The target was an ABC-type lipoprotein export system ATPase subunit from bacteria.

Target sequence: MIFQQFNLIPSLDVGSNISFHARLAGRFDPVWEKSLVEALGIGELLARYPEQLSGGQQQRVAIGRTLAARPPLILADEPTGNLDEATADIVIDIMLRLTKSAQITLLLVTHSSRLAVKLDRRIALSGGKVSQ

Starting nanobody, numbered sequentially rather than by an antibody scheme: QVQLQESGGGLVQPGGSLRLSCAASGFSLSTYFLRWYRQAPGEEREFVAFILGDGSLTNYADSVKGRFTISRDNGKNTLYLQMNSLKPEDTAVYFCVAASPRRPGSWGQGTQVTVSS

Predicted starting complex, target first:
């Protein structure tokens, strides 16, 4: 199980950020990683550093980092909270398409009902754990 | 297991068209991330085009945008690259690539495209 956050490592370039979790887990697959890079449209950014990217670009790199480890389940906590609505929609739509195509389960935690309706199922929480 | 076989390469004049095919066996294209790459002699491999197996997302290298179209036919389990307005700099061996988080990625053997007058 891999928790995804969009806090990129500032001292690493984009390429090193993307491979970081997969290499630590011993799950790195260069063919798979390259497919993610091209799917996310970030191939030209690989030598850049996080401070050189827009918020939407940083989030696409973070999605790539999580998916490169090939997890069966992704937990995403407010994954677009730092983005404007238009950029957030683009990033979420890409995330949903990639996880669906890769047959990876996504659990998204959000305050946004607009984003929540894009998913297959919604679970409302009340009191921390009850309203399953 | 996962196997890819490219075809449709050949010699064509500048401005001409070619359609490459990549037949897949051992897996269904619909659940894979699919790409075309190319490699000219003495050069590194270059990204050409990407498509999700369900067709919902495509991306292209700037050098081919507007001229090349990636597509798939999941009923035939085949990936395509339609190449129009071909230029001498498009001369390369073209490879298809399939990737999935569940299995090791796979490359085809490549098909030669030569654009020359």

All structures and changes in binding below were computed, not measured.

## Variant 1

The first edit was P to S at position 101, in CDR3, where the proline rested against the target's W32, R70 and A102. Here serine lowered predicted binding, and no reliable pose emerged. The proline ring probably both covered that patch and stiffened the loop.

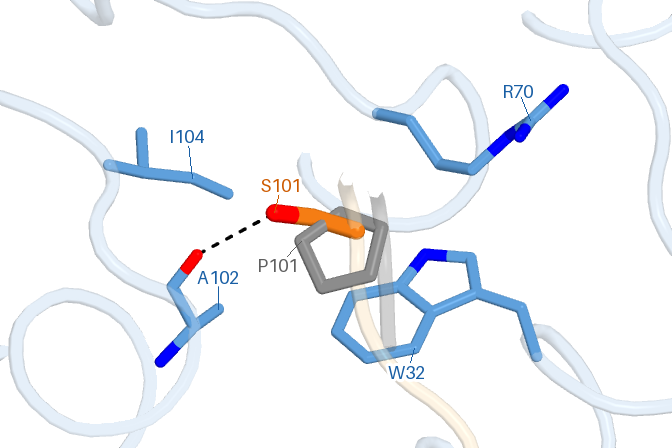
P to S at position 101 near target W32, R70, A102 and I104, with the old side chain gray, the new one orange and target residues blue. Throughout, dashed lines are the polar contacts of just the one model drawn; the discussion ignores those that don't recur across predictions.

## Variant 2

Next came S to F at position 100, a CDR3 residue that only grazed target W32. The predicted effect was strongly unfavorable for binding. The complex could not be modelled with confidence, perhaps because the loop had no room for a ring.

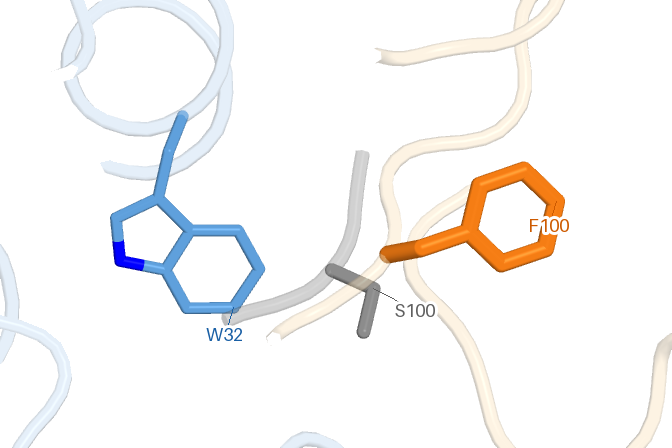
S to F at position 100, beside target W32.

## Variant 3

In CDR2, L to Q at position 57 replaced a leucine lying against target A39. The variant behaved in the prediction as a badly compromised binder, with no dependable placement. A polar amide was plausibly a poor substitute for leucine against alanine's methyl group.

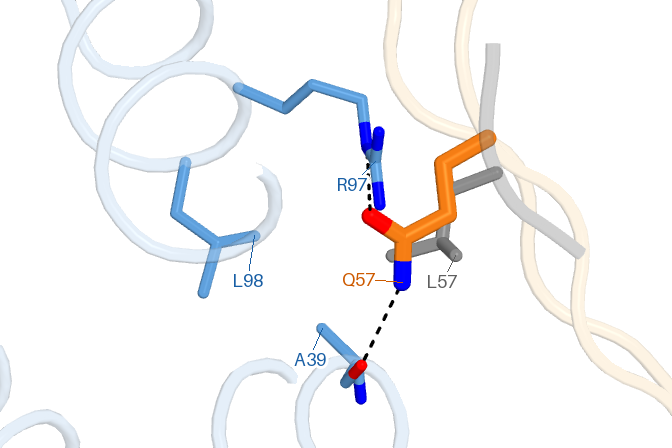
L to Q at position 57, with target A39, R97 and L98.

## Variant 4

N to S at position 59 shortened a CDR2 side chain that hydrogen-bonded to the backbone of target E38 and A39. Weaker binding was computed, and the pose became uncertain. Serine may have been too short to reach those backbone atoms.

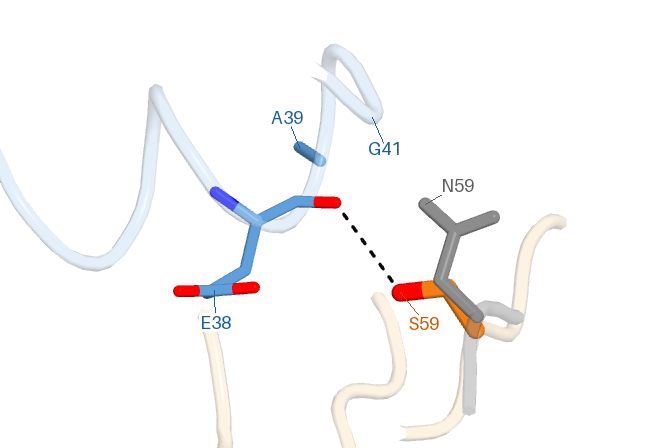
N to S at position 59, with target E38, A39 and G41.

## Variant 5

G to Q at position 105 added a side chain where CDR3 brushed past target D29 and V31. This edit strongly disfavored predicted binding and left no trustworthy pose. Glycine may have allowed a close approach or a backbone turn that glutamine could not.

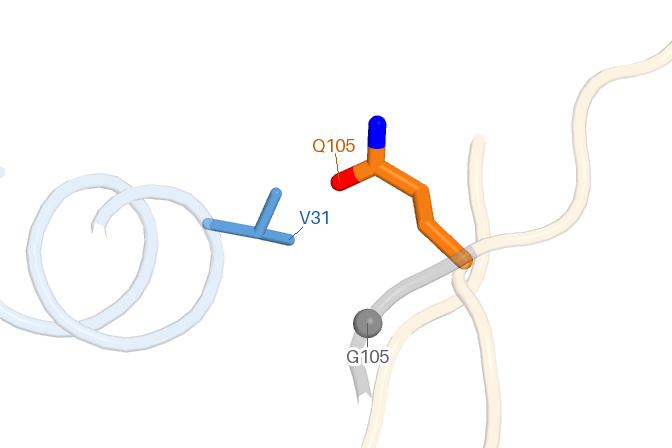
G to Q at position 105, near target V31.

## Variant 6

S to T at position 100 added just a methyl group to the serine skimming target W32. Here the edit sharply lowered predicted binding, and the binder's placement was unresolved. That slim contact did not explain the loss, though phenylalanine and threonine together suggested a loop intolerant of extra bulk.

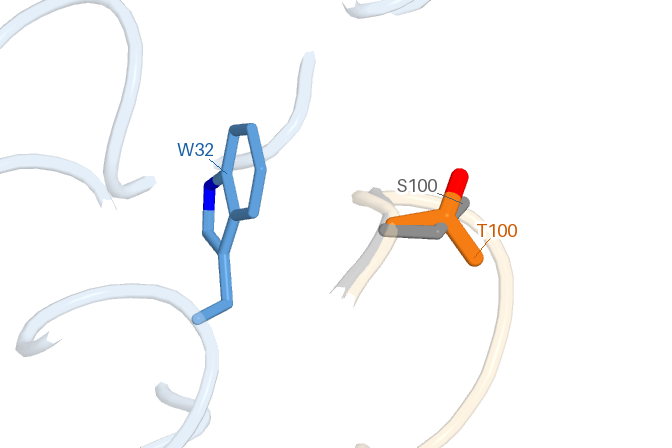
S to T at position 100, beside target W32.

## Variant 7

The edit was R to Q at position 102, in CDR3. The arginine hydrogen-bonded to the backbone of target A102 and leaned on Q103. The predicted effect was unfavorable, with no convincing complex. Shorter, uncharged glutamine may have been less able to bond at that helix end.

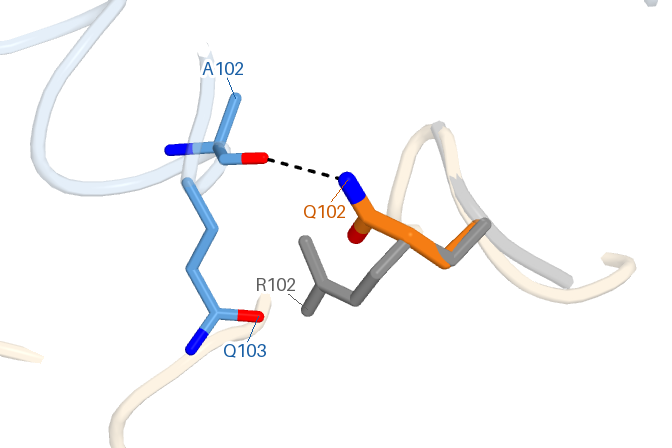
R to Q at position 102, with target A102 and Q103.

## Variant 8

A to I at position 99 enlarged a CDR3 residue nestled against target V31 and W32. The variant was predicted to be a far poorer binder and had no settled pose. Alanine likely already filled the available space.

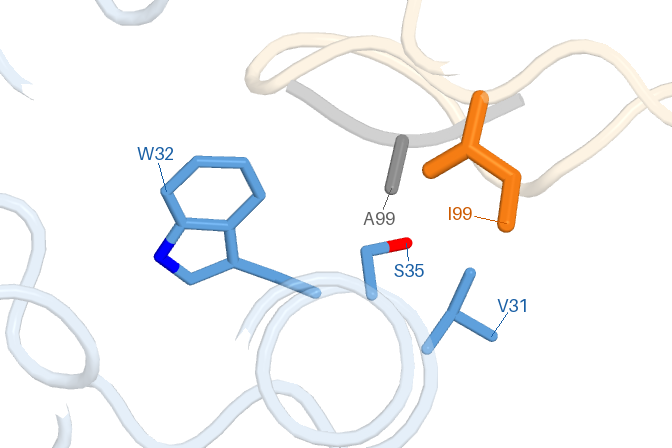
A to I at position 99, with target V31, W32 and S35.

## Variant 9

G to A at position 105 put the smallest possible side chain on the glycine passing target D29 and V31. Computed binding was weaker, again without a reliable structure. The loss was milder than with glutamine, consistent with a site where even a methyl cost something and more bulk cost more.

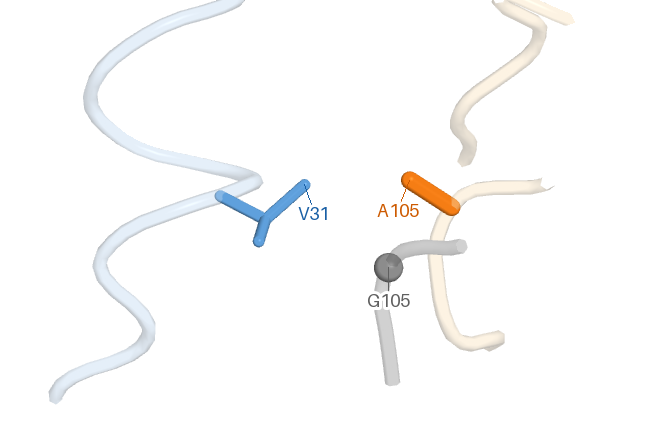
G to A at position 105, near target V31.

## Variant 10

A to L at position 99 swapped the methyl touching target V31 and W32 for a larger group that branches farther out than isoleucine. This edit heavily disfavored modelled binding, and the pose was in doubt. Size, rather than branch position, seemed to be the problem.

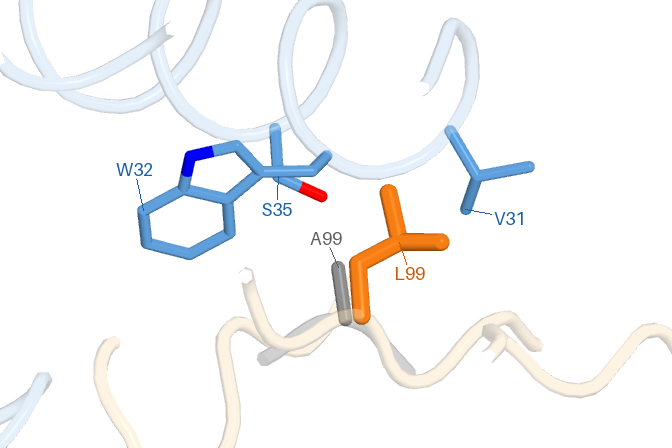
A to L at position 99, laid onto the earlier design's pose, with target V31, W32 and S35.

## Variant 11

F to V at position 50 removed a CDR2 ring that lay against target E38 and A39. Here valine raised predicted binding, and the variant became the incumbent.

V50 touched only E38. The binder's R35 traded its packing against E38 for a salt bridge, while framework Y37 gained a hydrogen bond and packing with the same glutamate. Removing the ring probably gave E38 room to settle among these neighbors.

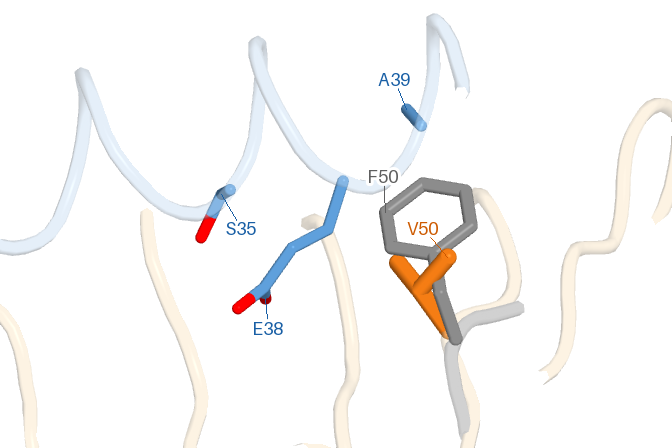
F to V at position 50, with target S35, E38 and A39.

## Variant 12

With V50 in place, A to T at position 99 introduced a branched, polar residue where alanine met target V31 and W32. The predicted effect was severely unfavorable, and no credible pose was found. Threonine, isoleucine and leucine all exceed alanine in size, so crowding was the simplest shared explanation.

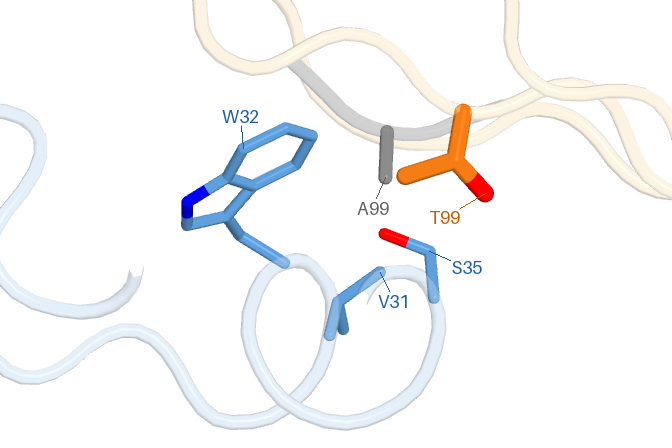
A to T at position 99, with target V31, W32 and S35.

## Variant 13

S to Y at position 30 changed a CDR1 residue with no consistent target contact. The variant behaved as an improved binder in the prediction and became the incumbent, carrying V50 and Y30.

Y30 only glanced off target S101. The binder's R35 went from a salt bridge back to packing against target E38, and Y37 lost its contacts with that residue. These shifts did not explain the gain, but they suggested that the polar bonds to E38 were dispensable.

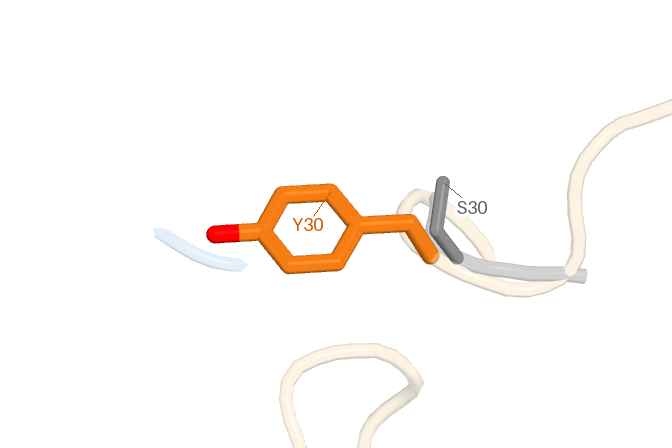
S to Y at position 30, with no target residue close enough to be drawn.

## Variant 14

Next was R to L at position 35, in the binder's CDR1. The arginine hydrogen-bonded to the target's V31 backbone and to its S35, and lay against K34, S35 and E38. Tighter binding was computed, so L35 joined V50 and Y30 in the incumbent.

Leucine kept the packing on target S35 and E38 without the hydrogen bonds, and the binder's F33 lost touch with target L36. A compact nonpolar group may have covered this helix face without the cost of burying a charge near target K34.

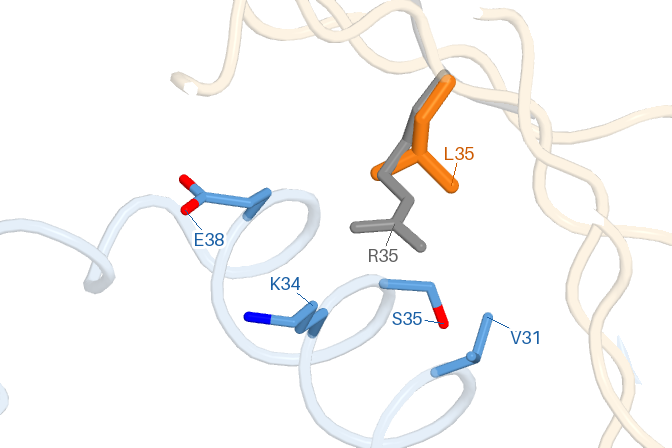
R to L at position 35, with target V31, K34, S35 and E38.

## Variant 15

L to Q at position 57 was tried on the new incumbent, where the leucine contacted both target A39 and R97. The edit disfavored predicted binding and was not kept.

Q57 hydrogen-bonded to the A39 backbone and to R97, against which it also packed, but the binder's S56 lost its backbone hydrogen bond to R97. The new bonds apparently did not repay that loss and the missing nonpolar cover on A39. Glutamine had now trailed leucine in both backgrounds.

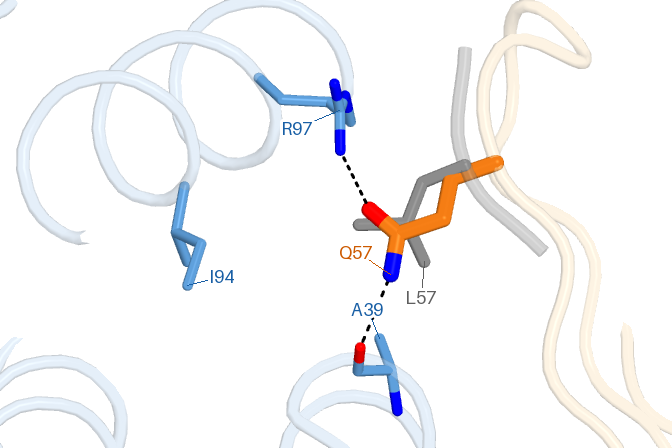
L to Q at position 57, with target A39, I94 and R97.

## Variant 16

L to F at position 35 put a ring where the binder's leucine met target S35 and E38. Here predicted binding fell steeply, and the model gave no firm placement. Rigid phenylalanine probably could not fit a space that leucine and flexible arginine had both occupied.

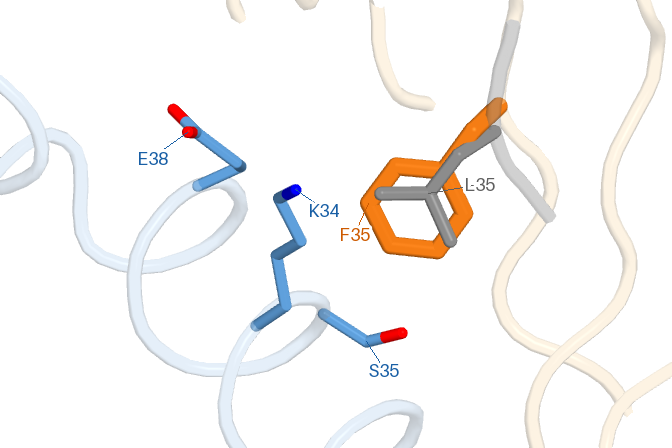
L to F at position 35, with target K34, S35 and E38.

## Variant 17

N to G at position 59 removed the side chain hydrogen-bonded to the backbone of target E38. The predicted effect was unfavorable, and the incumbent stood. G59 made no lasting contact with the target. As with serine, the likely cause was losing asparagine's reach to the backbone.

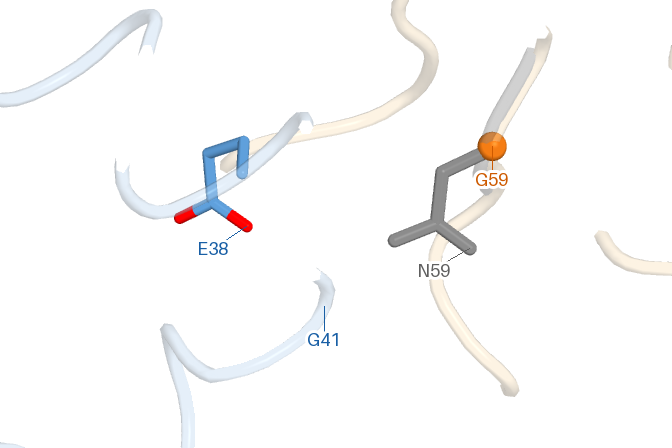
N to G at position 59, with target E38 and G41.

## The final design and the target's preferences

The best design was variant 14, combining F to V at position 50, S to Y at position 30 and R to L at position 35. It had a confidently modelled interface and was predicted to bind far better than the start.

Final sequence: QVQLQESGGGLVQPGGSLRLSCAASGFSLYTYFLLWYRQAPGEEREFVAVILGDGSLTNYADSVKGRFTISRDNGKNTLYLQMNSLKPEDTAVYFCVAASPRRPGSWGQGTQVTVSS

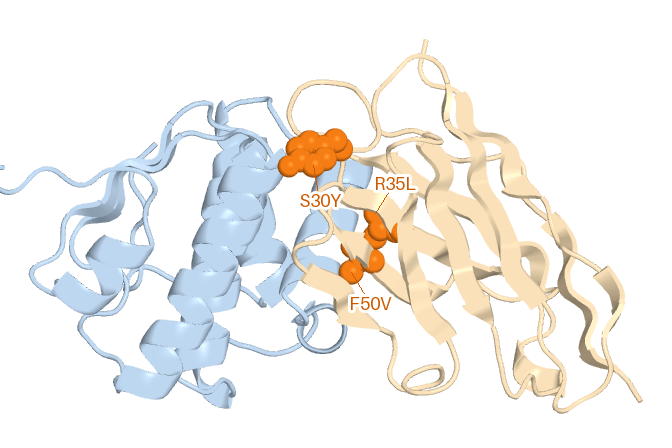
The whole final complex, with the target pale blue, the binder pale orange and side chains that differ from the start as orange spheres.

The modelled site centered on two target helices, one bearing V31 to A39 and the other R97 to A102. The binder's F33 spanned both, while its L52 covered target R97, L98 and S101. Neither binder position was varied.

Facing target S35, E38 and A39, the predictions favored moderate aliphatic side chains: leucine at binder positions 35 and 57 and valine at 50. They favored N59 and R102 for hydrogen bonds to the target backbone, and P101 against target W32, R70 and A102. Tyrosine was preferred to serine at position 30, for no clear reason.

Near target V31 and W32, the predictions favored keeping the binder's A99, S100 and G105 small, since every enlargement tried there lowered computed binding. They also argued against phenylalanine at binder positions 35 and 50, shortening the side chains at 59 and 102, replacing P101 with serine, and trading L57's nonpolar contact for glutamine's hydrogen bonds.